Nanobody substitutions against aspartate 1-decarboxylase

The target is bacterial aspartate 1-decarboxylase, and the binder is a nanobody.

Target sequence: MYRTMMKSKIHRATVTQADLHYVGSLTIDADLMDSADLLPGERVDIVDIDNGARLSTYVIEGPRNSGVIGINGAAARLISPGDLVIVIAYAMVTDEDAAKLEPRVVFVDGENRVAGLGSDPAGVPAGSELRRGDVADG

Starting nanobody, the first template: EVQLVESGGGLVQPGGSLRLSCAASGYTISNSLMGWYRQAPGKGREFVAAITSSGSTAYADSVKGRFTISRDNSKNTVYLQMNSLRAEDTAVYYCAAIPNGASLKNYWGQGTQVTVSS

This is the structural model for those sequences.
């Protein structure tokens, strides 16, 4: 049996541009794509932290070392430049492999440069105001 | 068998420099994200630096401007040049290889000790 598992996540990246005139897609700095193990055309989910919007799209390469996170197409009405987003990629793996999967969690700074790499899907950056979702509120 | 072997650690005075090496065997690093992490006594492991397969680099804020990650694919080796060392940099430094694709296993070295003390 196959399960859909998170294989990588870009946590709290800043949207740098939005363009209604392009076909629906997500433009990502190719260096950041490499860090998050994303291929051109790969399906991702985007969650907008500032407004709660969630959508699925595919990634296209943006210029390296640019920090670009570009929302293309109709999604640009929901997600605006300056918003914080989480970009989530999934893999279909067997039940056996799901227990072994080490997801790649990419933390970025305000310029969308990699500031941390982890393998804990519930992990948060040091000094973050976010709380871990796997810890009960006490 | 995949092995990552760190070397170049040691005792150094504040303001000094060290160059760490991570030699890989049984694994070709050219298609991986390679990273350096460190762990001080009583603390969790923290990210220090990474270099992607395309050569892009990333650094933790605490080391930006002082540390430089690089790699030599022909030698299957990753380096960390550490300059302007501070007492806070004292830790065991680990090399990591994070394969591209849905990774079923990341690889870690055994670590090399760096001590910054007068």
């Amino acid at each position: 049996m196959y399960r859909t598992m998170m294989k990588s996540k870009i946590h709290r990246a800043t949207v740098t541009q939005a363009d209604l005139h392009y076909v629906g897609s997500l433009t990502i700095d190719a260096d950041l794509m490499d860090s998050a193990d994303l291929l051109p055309g790969e399906r991702v989910d985007i969650v907008d932290i500032d407004n709660g919007a969630r959508l699925s799209t595919y990634v296209i390469e943006g210029p390296r070392n640019s920090g670009v996170i570009g929302i293309n197409g109709a999604a640009a009405r929901l997600i605006s430049p300056g918003d914080l987003v989480i970009v989530i990629a999934y893999a279909m793996v067997t039940d056996e492999d799901a227990a072994k999967l080490e997801p790649r969690v990419v933390f970025v700074d305000g310029e969308n440069r990699v500031a941390g790499l982890g393998s804990d899907p519930a992990g948060v950056p040091a000094g973050s105001e976010l709380r871990r979702g796997d810890v009960a509120d006490g | 068998e995949v092995q990552l072997v760190e070397s170049g650690g040691g005792l150094v005075q504040p303001g000094g420099s060290l160059r760490l090496s991570c030699a890989a065997s049984g694994y070709t690093i050219s298609n991986s994200l390679m990273g350096w992490y460190r762990q001080a006594p009583g603390k969790g492991r923290e990210f220090v630096a990474a270099i992607t397969s395309s050569g892009s680099t990333a650094y933790a804020d605490s080391v930006k401007g002082r540390f430089t990650i690089s790699r030599d694919n022909s030698k299957n080796t990753v380096y960390l040049q550490m300059n302007s060392l501070r007492a806070e940099d004292t830790a065991v430094y680990y090399c990591a290889a994070i394969p591209n694709g849905a990774s079923l296993k990341n690889y870690w070295g055994q670590g090399t000790q760096v001590t910054v003390s007068s």

Every structure and every outcome below is a computer prediction, taken from how a model rates the modelled interface, and none has been measured. Residues are numbered sequentially along each chain as shown, not by an antibody scheme.

Take first the mutant S54→Q + S56→K, with both substitutions in CDR2. In the template, binder S54 hydrogen-bonds to target D34 and R64, while binder S56 hydrogen-bonds to target D31 and packs against it. What happens when both small serines give way to longer side chains, one neutral and one positive? The mutant is a much poorer predicted binder, so the template stays. The model settles on no reliable placement for either new side chain, so there are no new contacts to compare. A lysine near D31 looks reasonable on charge alone, and the contacts don't explain the drop. Nor does the pair show which substitution costs more.

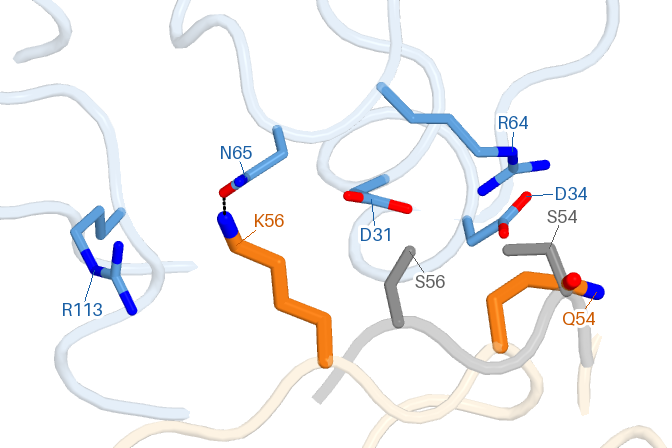
Close-up of S54→Q and S56→K, with the old side chains gray, the new ones orange and target residues D31, D34, R64, N65 and R113 blue. Throughout, dashed lines are the polar contacts of just the one model drawn; the discussion ignores those that don't recur across predictions.

Next, CDR3 changes in two places: G101→A + K105→R. The backbone of binder G101 hydrogen-bonds to target D37, and binder K105 only grazes target E102. One substitution adds a methyl group to a residue that has no side chain; the other keeps a positive charge but changes its shape. Does the interface accept them together? It is a poorer predicted binder, and the template is kept. Neither new residue is placed with confidence. Since K105→R preserves the charge, the added bulk at position 101 is a natural suspect, but this mutant alone cannot settle the matter.

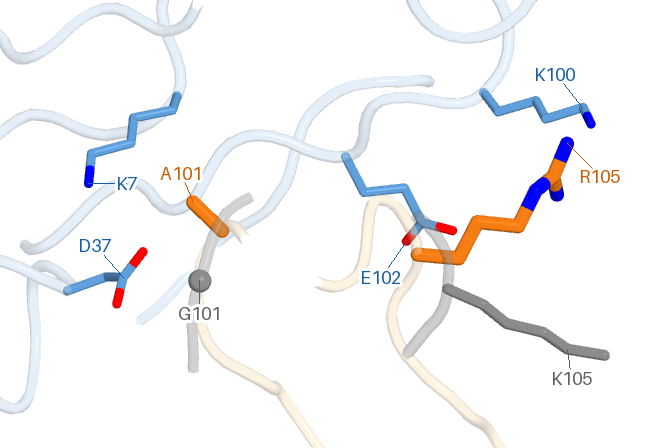
Close-up of G101→A and K105→R, with target residues K7, D37, K100 and E102.

Now S56→K returns with a different partner, I98→L in CDR3. Binder S56 still hydrogen-bonds to and packs on target D31, and the backbone of binder I98 hydrogen-bonds to target R104. How does this pairing compare with the template? This time the mutant is a better predicted binder, and it becomes the new template. K56 packs on D31, forms a salt bridge with it and hydrogen-bonds to target N65. L98 keeps the backbone hydrogen bond to R104 and also packs on that residue, while binder L104 gains a backbone-to-backbone hydrogen bond with target E102. The likeliest reason is the attraction between positive K56 and negative D31, though the share owed to L98 remains unknown.

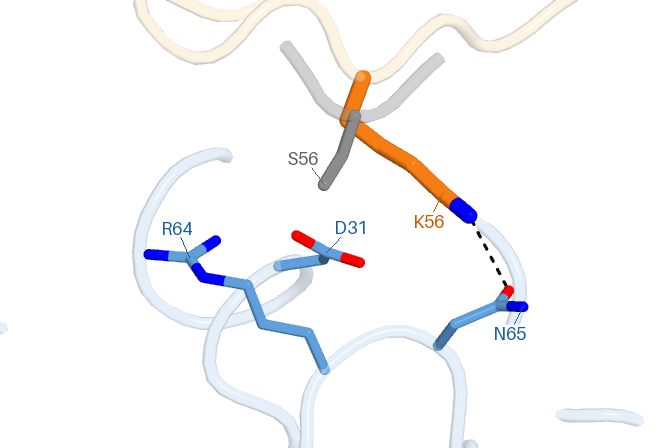
Close-up of S56→K, with target residues D31, R64 and N65.

Consider L33→T + T52→M, which reaches into CDR1 and CDR2. Binder L33 packs on target S35 and L117, and binder T52 packs on target D34. The first substitution trades a greasy side chain for a smaller, more polar one, and the second does roughly the reverse. Do they balance? Apparently so: the mutant is neither a better nor a poorer predicted binder to any meaningful degree, and the template stays. Yet the contacts thin out, with T33 lightly touching target R104 and L117 and M52 lightly touching S35. The contacts alone do not account for so even a result.

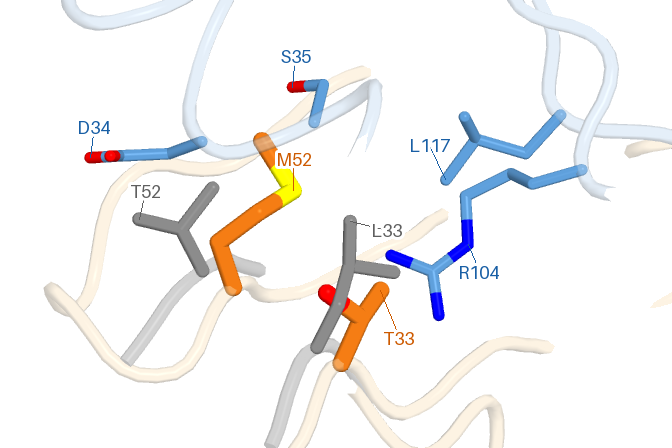
Close-up of L33→T and T52→M, with target residues D34, S35, R104 and L117.

Binder N106, near the end of CDR3, packs on target E102. Since E102 is negative, would a lysine do better there? The mutant N106→K puts the idea to the test, and it is a much poorer predicted binder; the template is retained. The model finds no dependable position for K106. Opposite charge is evidently not enough here, and the longer side chain may simply fit badly where the shorter asparagine sits.

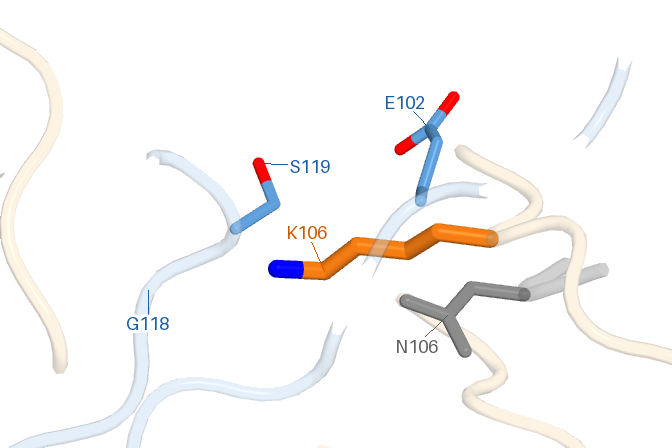
Close-up of N106→K, with target residues E102, G118 and S119.

What if position 56 goes back to serine while position 98 takes on a charge, as in K56→S + L98→R? In the template, binder K56 packs on target D31, forms a salt bridge with it and hydrogen-bonds to N65. Binder L98 packs on target R104 and hydrogen-bonds to it through its backbone. The mutant is a poorer predicted binder, so neither substitution is carried forward. S56 keeps a hydrogen bond and packing with D31, but the salt bridge is gone. R98 keeps its backbone hydrogen bond to R104, and its side chain hydrogen-bonds to the backbone of target G118. Elsewhere, binder F47 no longer packs on target A115, and P99 loses its backbone hydrogen bond to R104. A plausible reading is that the pair gives up one favorable charge pairing and sets two positive side chains near each other, but the two effects are not separated.

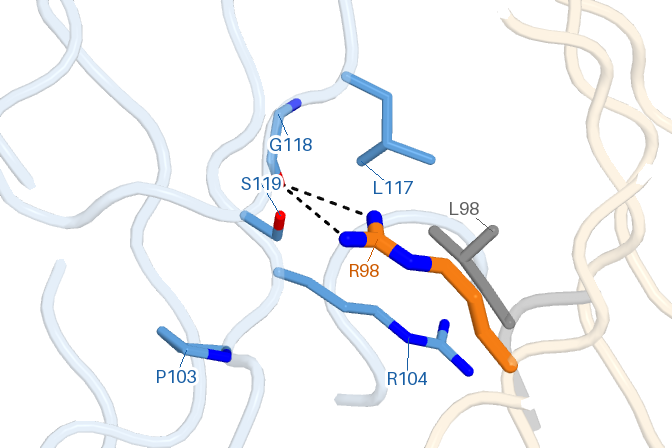
Close-up of L98→R, with target residues P103, R104, L117, G118 and S119.

Binder S54 in CDR2 now makes only light contact with target D31, D34 and R64. That neighborhood holds two negative residues and one positive. Which side would an aspartate feel more strongly in the mutant S54→D? Judging by the outcome, the unfavorable one: this is a much poorer predicted binder, and the template stands. No trustworthy arrangement emerges for D54, so the cause has to be inferred, and repulsion from D31 and D34 is the simplest candidate.

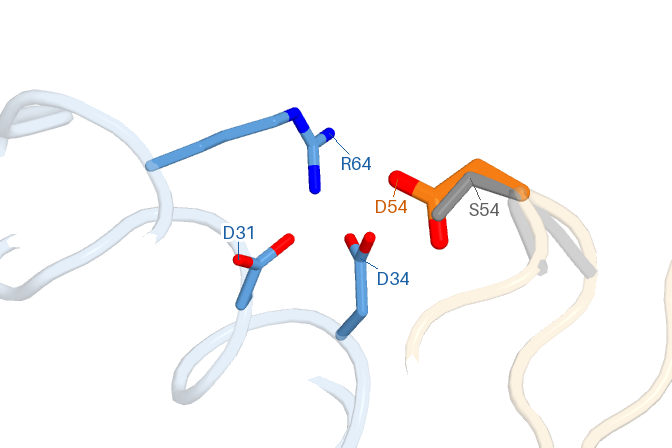
Close-up of S54→D, with the variant laid onto the earlier design's pose and target residues D31, D34 and R64 shown.

The mutant A58→Y + L104→D enlarges one side chain and charges another. Binder A58, in CDR2, packs on target V114. Binder L104, in CDR3, packs on target V93, D97 and L101 and shares a backbone-to-backbone hydrogen bond with E102. Can the tyrosine make up for whatever the aspartate changes? The mutant is a poorer predicted binder, and the template remains. Y58 still packs on V114, but D104 does no more than brush target K100, and the backbone bond to E102 disappears. Binder N100 gains packing on target D37. The likely weakness is a negative, polar side chain replacing a greasy one beside V93, L101 and the negative D97, although Y58 may contribute too.

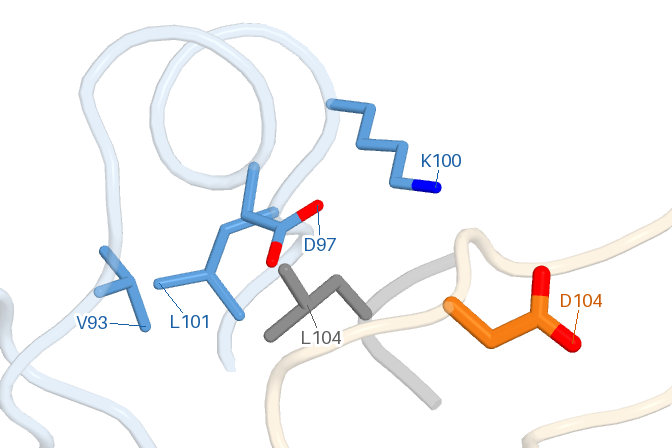
Close-up of L104→D, with target residues V93, D97, K100 and L101.

L98→R has already appeared alongside a change at position 56. What does it do alone, with K56 left in place? As before, binder L98 packs on target R104 and hydrogen-bonds to it through its backbone. By itself the substitution gives a much poorer predicted binder, and the template is unchanged. R98 has no confidently modelled contacts this time. This mutant does isolate the substitution, so keeping K56 does not make arginine acceptable at position 98. Repulsion between like charges, R98 and target R104, is a fair inference.

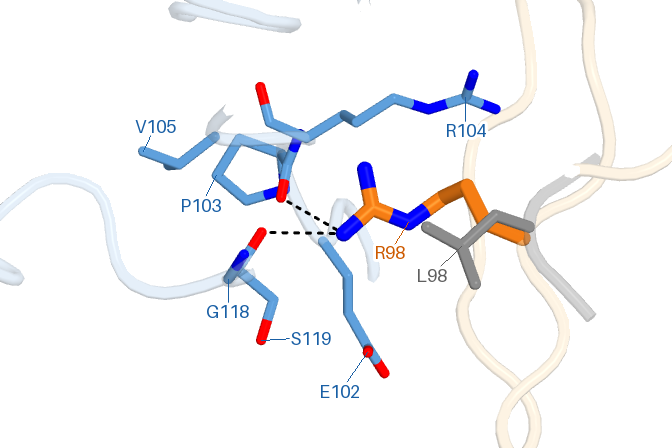
Close-up of L98→R, with target residues E102, P103, R104, V105, G118 and S119.

If a charge is unwelcome at position 98, is a neutral polar residue any easier to accept? The mutant L98→Q + G101→Y asks this, but also puts a large aromatic ring where there was no side chain. Binder L98 touches target R104 as described, and the backbone of binder G101 hydrogen-bonds to target D37. The result is a much poorer predicted binder, and the template holds. Neither new side chain is placed reliably. The bulk of Y101 could well disturb the loop, but the loss of a greasy residue at 98 might matter as much, and the pair cannot tell them apart.

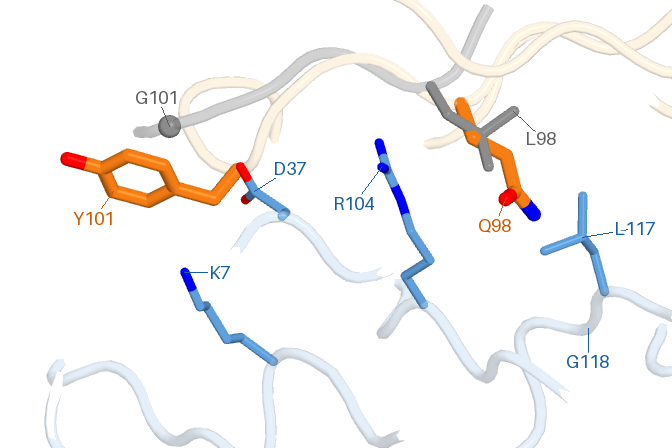
Close-up of L98→Q and G101→Y, with target residues K7, D37, R104, L117 and G118.

L33→I + N106→S makes two gentler changes. Binder L33 packs on target S35 and L117, and binder N106 packs on target E102. Isoleucine is as greasy as leucine but branches differently, while serine is a smaller polar residue than asparagine. Are such modest substitutions harmless? They are not, according to the model: the mutant is a poorer predicted binder, and the template stays in place. I33 still packs on S35 but no longer on L117, and S106 makes a backbone hydrogen bond to E102 in place of the packing. The lost contact with greasy L117 may be part of the cause. The whole binder also shifts on the target, however, so contact-by-contact comparison is less certain.

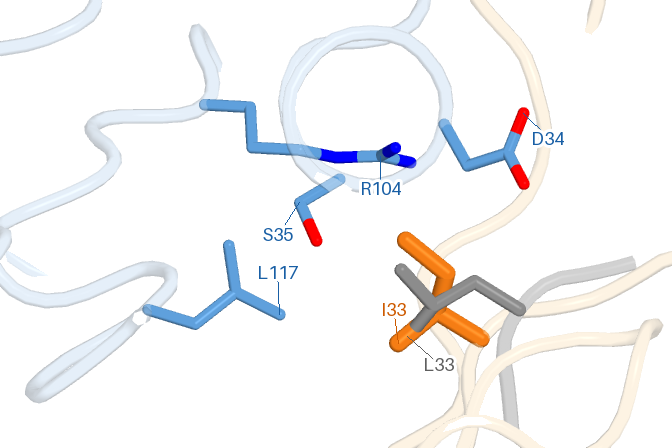
Close-up of L33→I, with target residues D34, S35, R104 and L117.

Would a larger greasy side chain at position 33 fill the space better? In the mutant L33→F, the leucine that packs on target S35 and L117 becomes an aromatic ring. This is a much poorer predicted binder, and L33 stays in the template. F33 has no confident placement, so there are no contacts to weigh. Phenylalanine remains greasy, which makes its greater size the likelier problem.

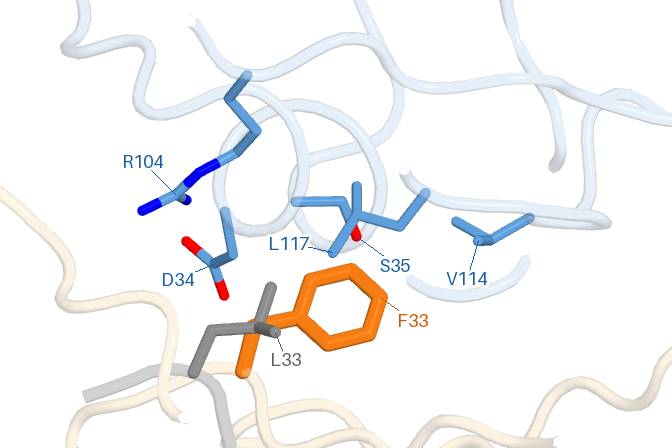
Close-up of L33→F, with target residues D34, S35, R104, V114 and L117.

Position 106 has already been tried with lysine. Does arginine, the other long positive side chain, fare differently opposite target E102, on which binder N106 packs? The mutant N106→R is again a much poorer predicted binder, and the template keeps its asparagine. R106 cannot be placed with confidence either. Two long, positive residues have now given the same answer, which strengthens the inference that this spot has little room for them, whatever the charge of E102.

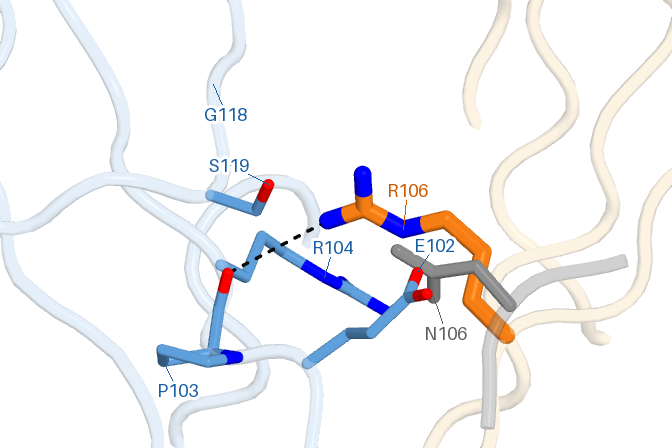
Close-up of N106→R, with target residues E102, P103, R104, G118 and S119.

One position earlier sits binder K105, which lightly touches target K100 and E102. Its change to arginine was seen before only in company with G101→A. What does K105→R do on its own? It is a better predicted binder, and R105 enters the template. R105 now packs on E102, and binder N100 packs on target D37, although binder L98 loses its packing on R104. A positive side chain lying against a negative residue is a sensible reason for the gain. The result also shifts suspicion for the earlier pair toward G101→A, with the caution that the template has changed since.

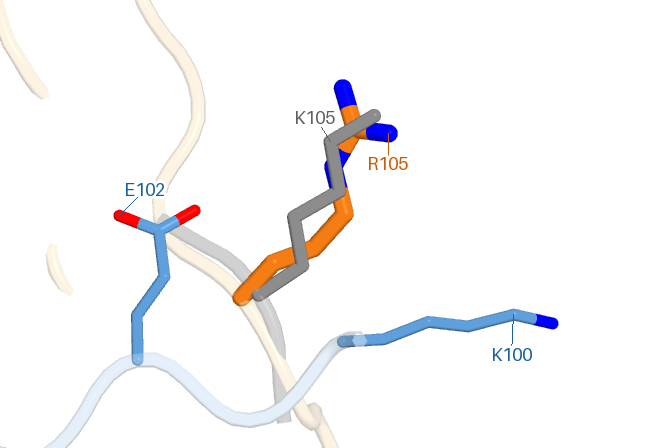
Close-up of K105→R, with target residues K100 and E102.

Both greasy CDR3 positions change in L98→V + L104→Y. The backbone of binder L98 hydrogen-bonds to target R104, and binder L104 packs on target D97 and shares a backbone-to-backbone hydrogen bond with E102. Valine is smaller than leucine, while tyrosine is larger, aromatic and partly polar. Is staying mostly greasy enough? It seems not, since this is a much poorer predicted binder, and both leucines are kept. No reliable contacts are modelled for V98 or Y104. A misfit in size is possible at either position, but the mutant does not say which.

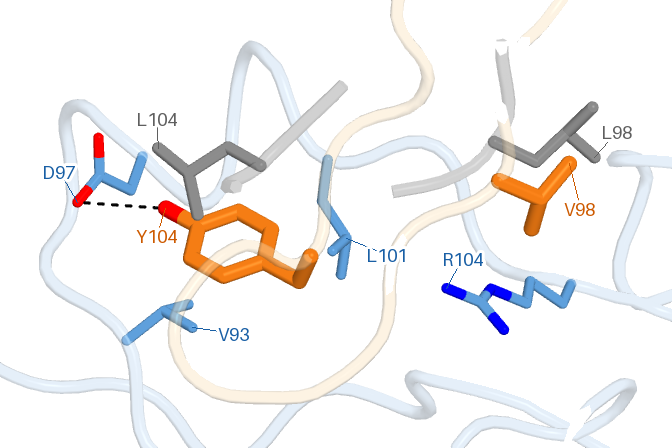
Close-up of L98→V and L104→Y, with target residues V93, D97, L101 and R104.

Glutamine comes back at position 54, now beside a change in CDR3: S54→Q + N100→K. Binder S54 lightly touches target D31, D34 and R64. Binder N100 packs on target D37 and hydrogen-bonds to R104. Is it worth giving up that hydrogen bond? The mutant is a better predicted binder and replaces the template. Q54 packs on R64, K100 only brushes D37, and L98 packs on R104 once more. The longer, neutral Q54 may help by reaching R64, but the two substitutions are not separated, so the credit stays shared. Q54 also now sits beside K56, the combination that fared so badly in the starting nanobody, which suggests that the effect depends on the surrounding residues.

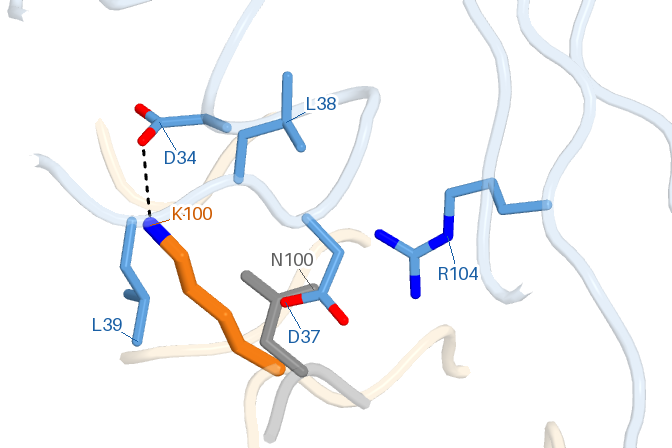
Close-up of N100→K, with target residues D34, D37, L38, L39 and R104.

This mutant is the best design overall and a much better predicted binder than the starting nanobody, though the model is only moderately confident in its interface. It carries Q54, K56, L98, K100 and R105.

Best design: EVQLVESGGGLVQPGGSLRLSCAASGYTISNSLMGWYRQAPGKGREFVAAITSQGKTAYADSVKGRFTISRDNSKNTVYLQMNSLRAEDTAVYYCAALPKGASLRNYWGQGTQVTVSS

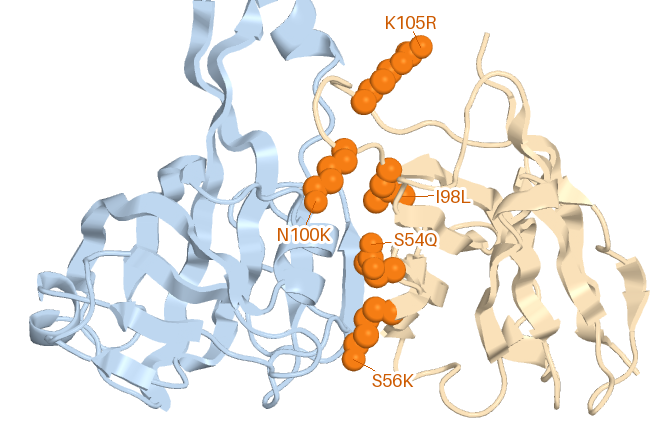
The whole complex, with the target pale blue, the binder pale orange, and the side chains that differ from the starting nanobody shown as orange spheres.

What, then, do the predictions favor against this target? In CDR2, they favor a lysine at 56, near target D31 and N65, and a neutral side chain at 54, where aspartate does badly. Glutamine at 54 appears in both a much poorer pair and a better one, so its value is tied to its surroundings. In CDR3, leucine at 98 looks best, packing on target R104; arginine there is unfavorable by itself, and glutamine and valine appear only in poor pairs. Leucine at 104 also seems worth keeping, beside target D97, though aspartate and tyrosine were each tried only with a partner. Arginine at 105 suits target E102, while neighboring 106 favors the shorter asparagine over lysine or arginine. Glycine at 101 is the cautious choice, since both replacements appear in poorer pairs. Lysine at 100 is acceptable in the best design, but its own contribution is unknown.

In CDR1, leucine at 33 packs on target S35, R104 and L117 in the best design. Phenylalanine is strongly disfavored there, isoleucine appears in a poorer pair, and threonine in a pair that changes little. The framework also takes part: the side chain of binder Y37 hydrogen-bonds to the backbone of target L117, and binder F47 packs on A115, G116 and L117. Neither was varied, so keeping them is prudence rather than a tested lesson. Overall, the predictions favor positive side chains beside D31 and E102 where they fit, compact greasy ones around R104 and L117, and no added negative charge near D31, D34 or D97. They also warn that matching charges is not enough when the side chain is too long for its place.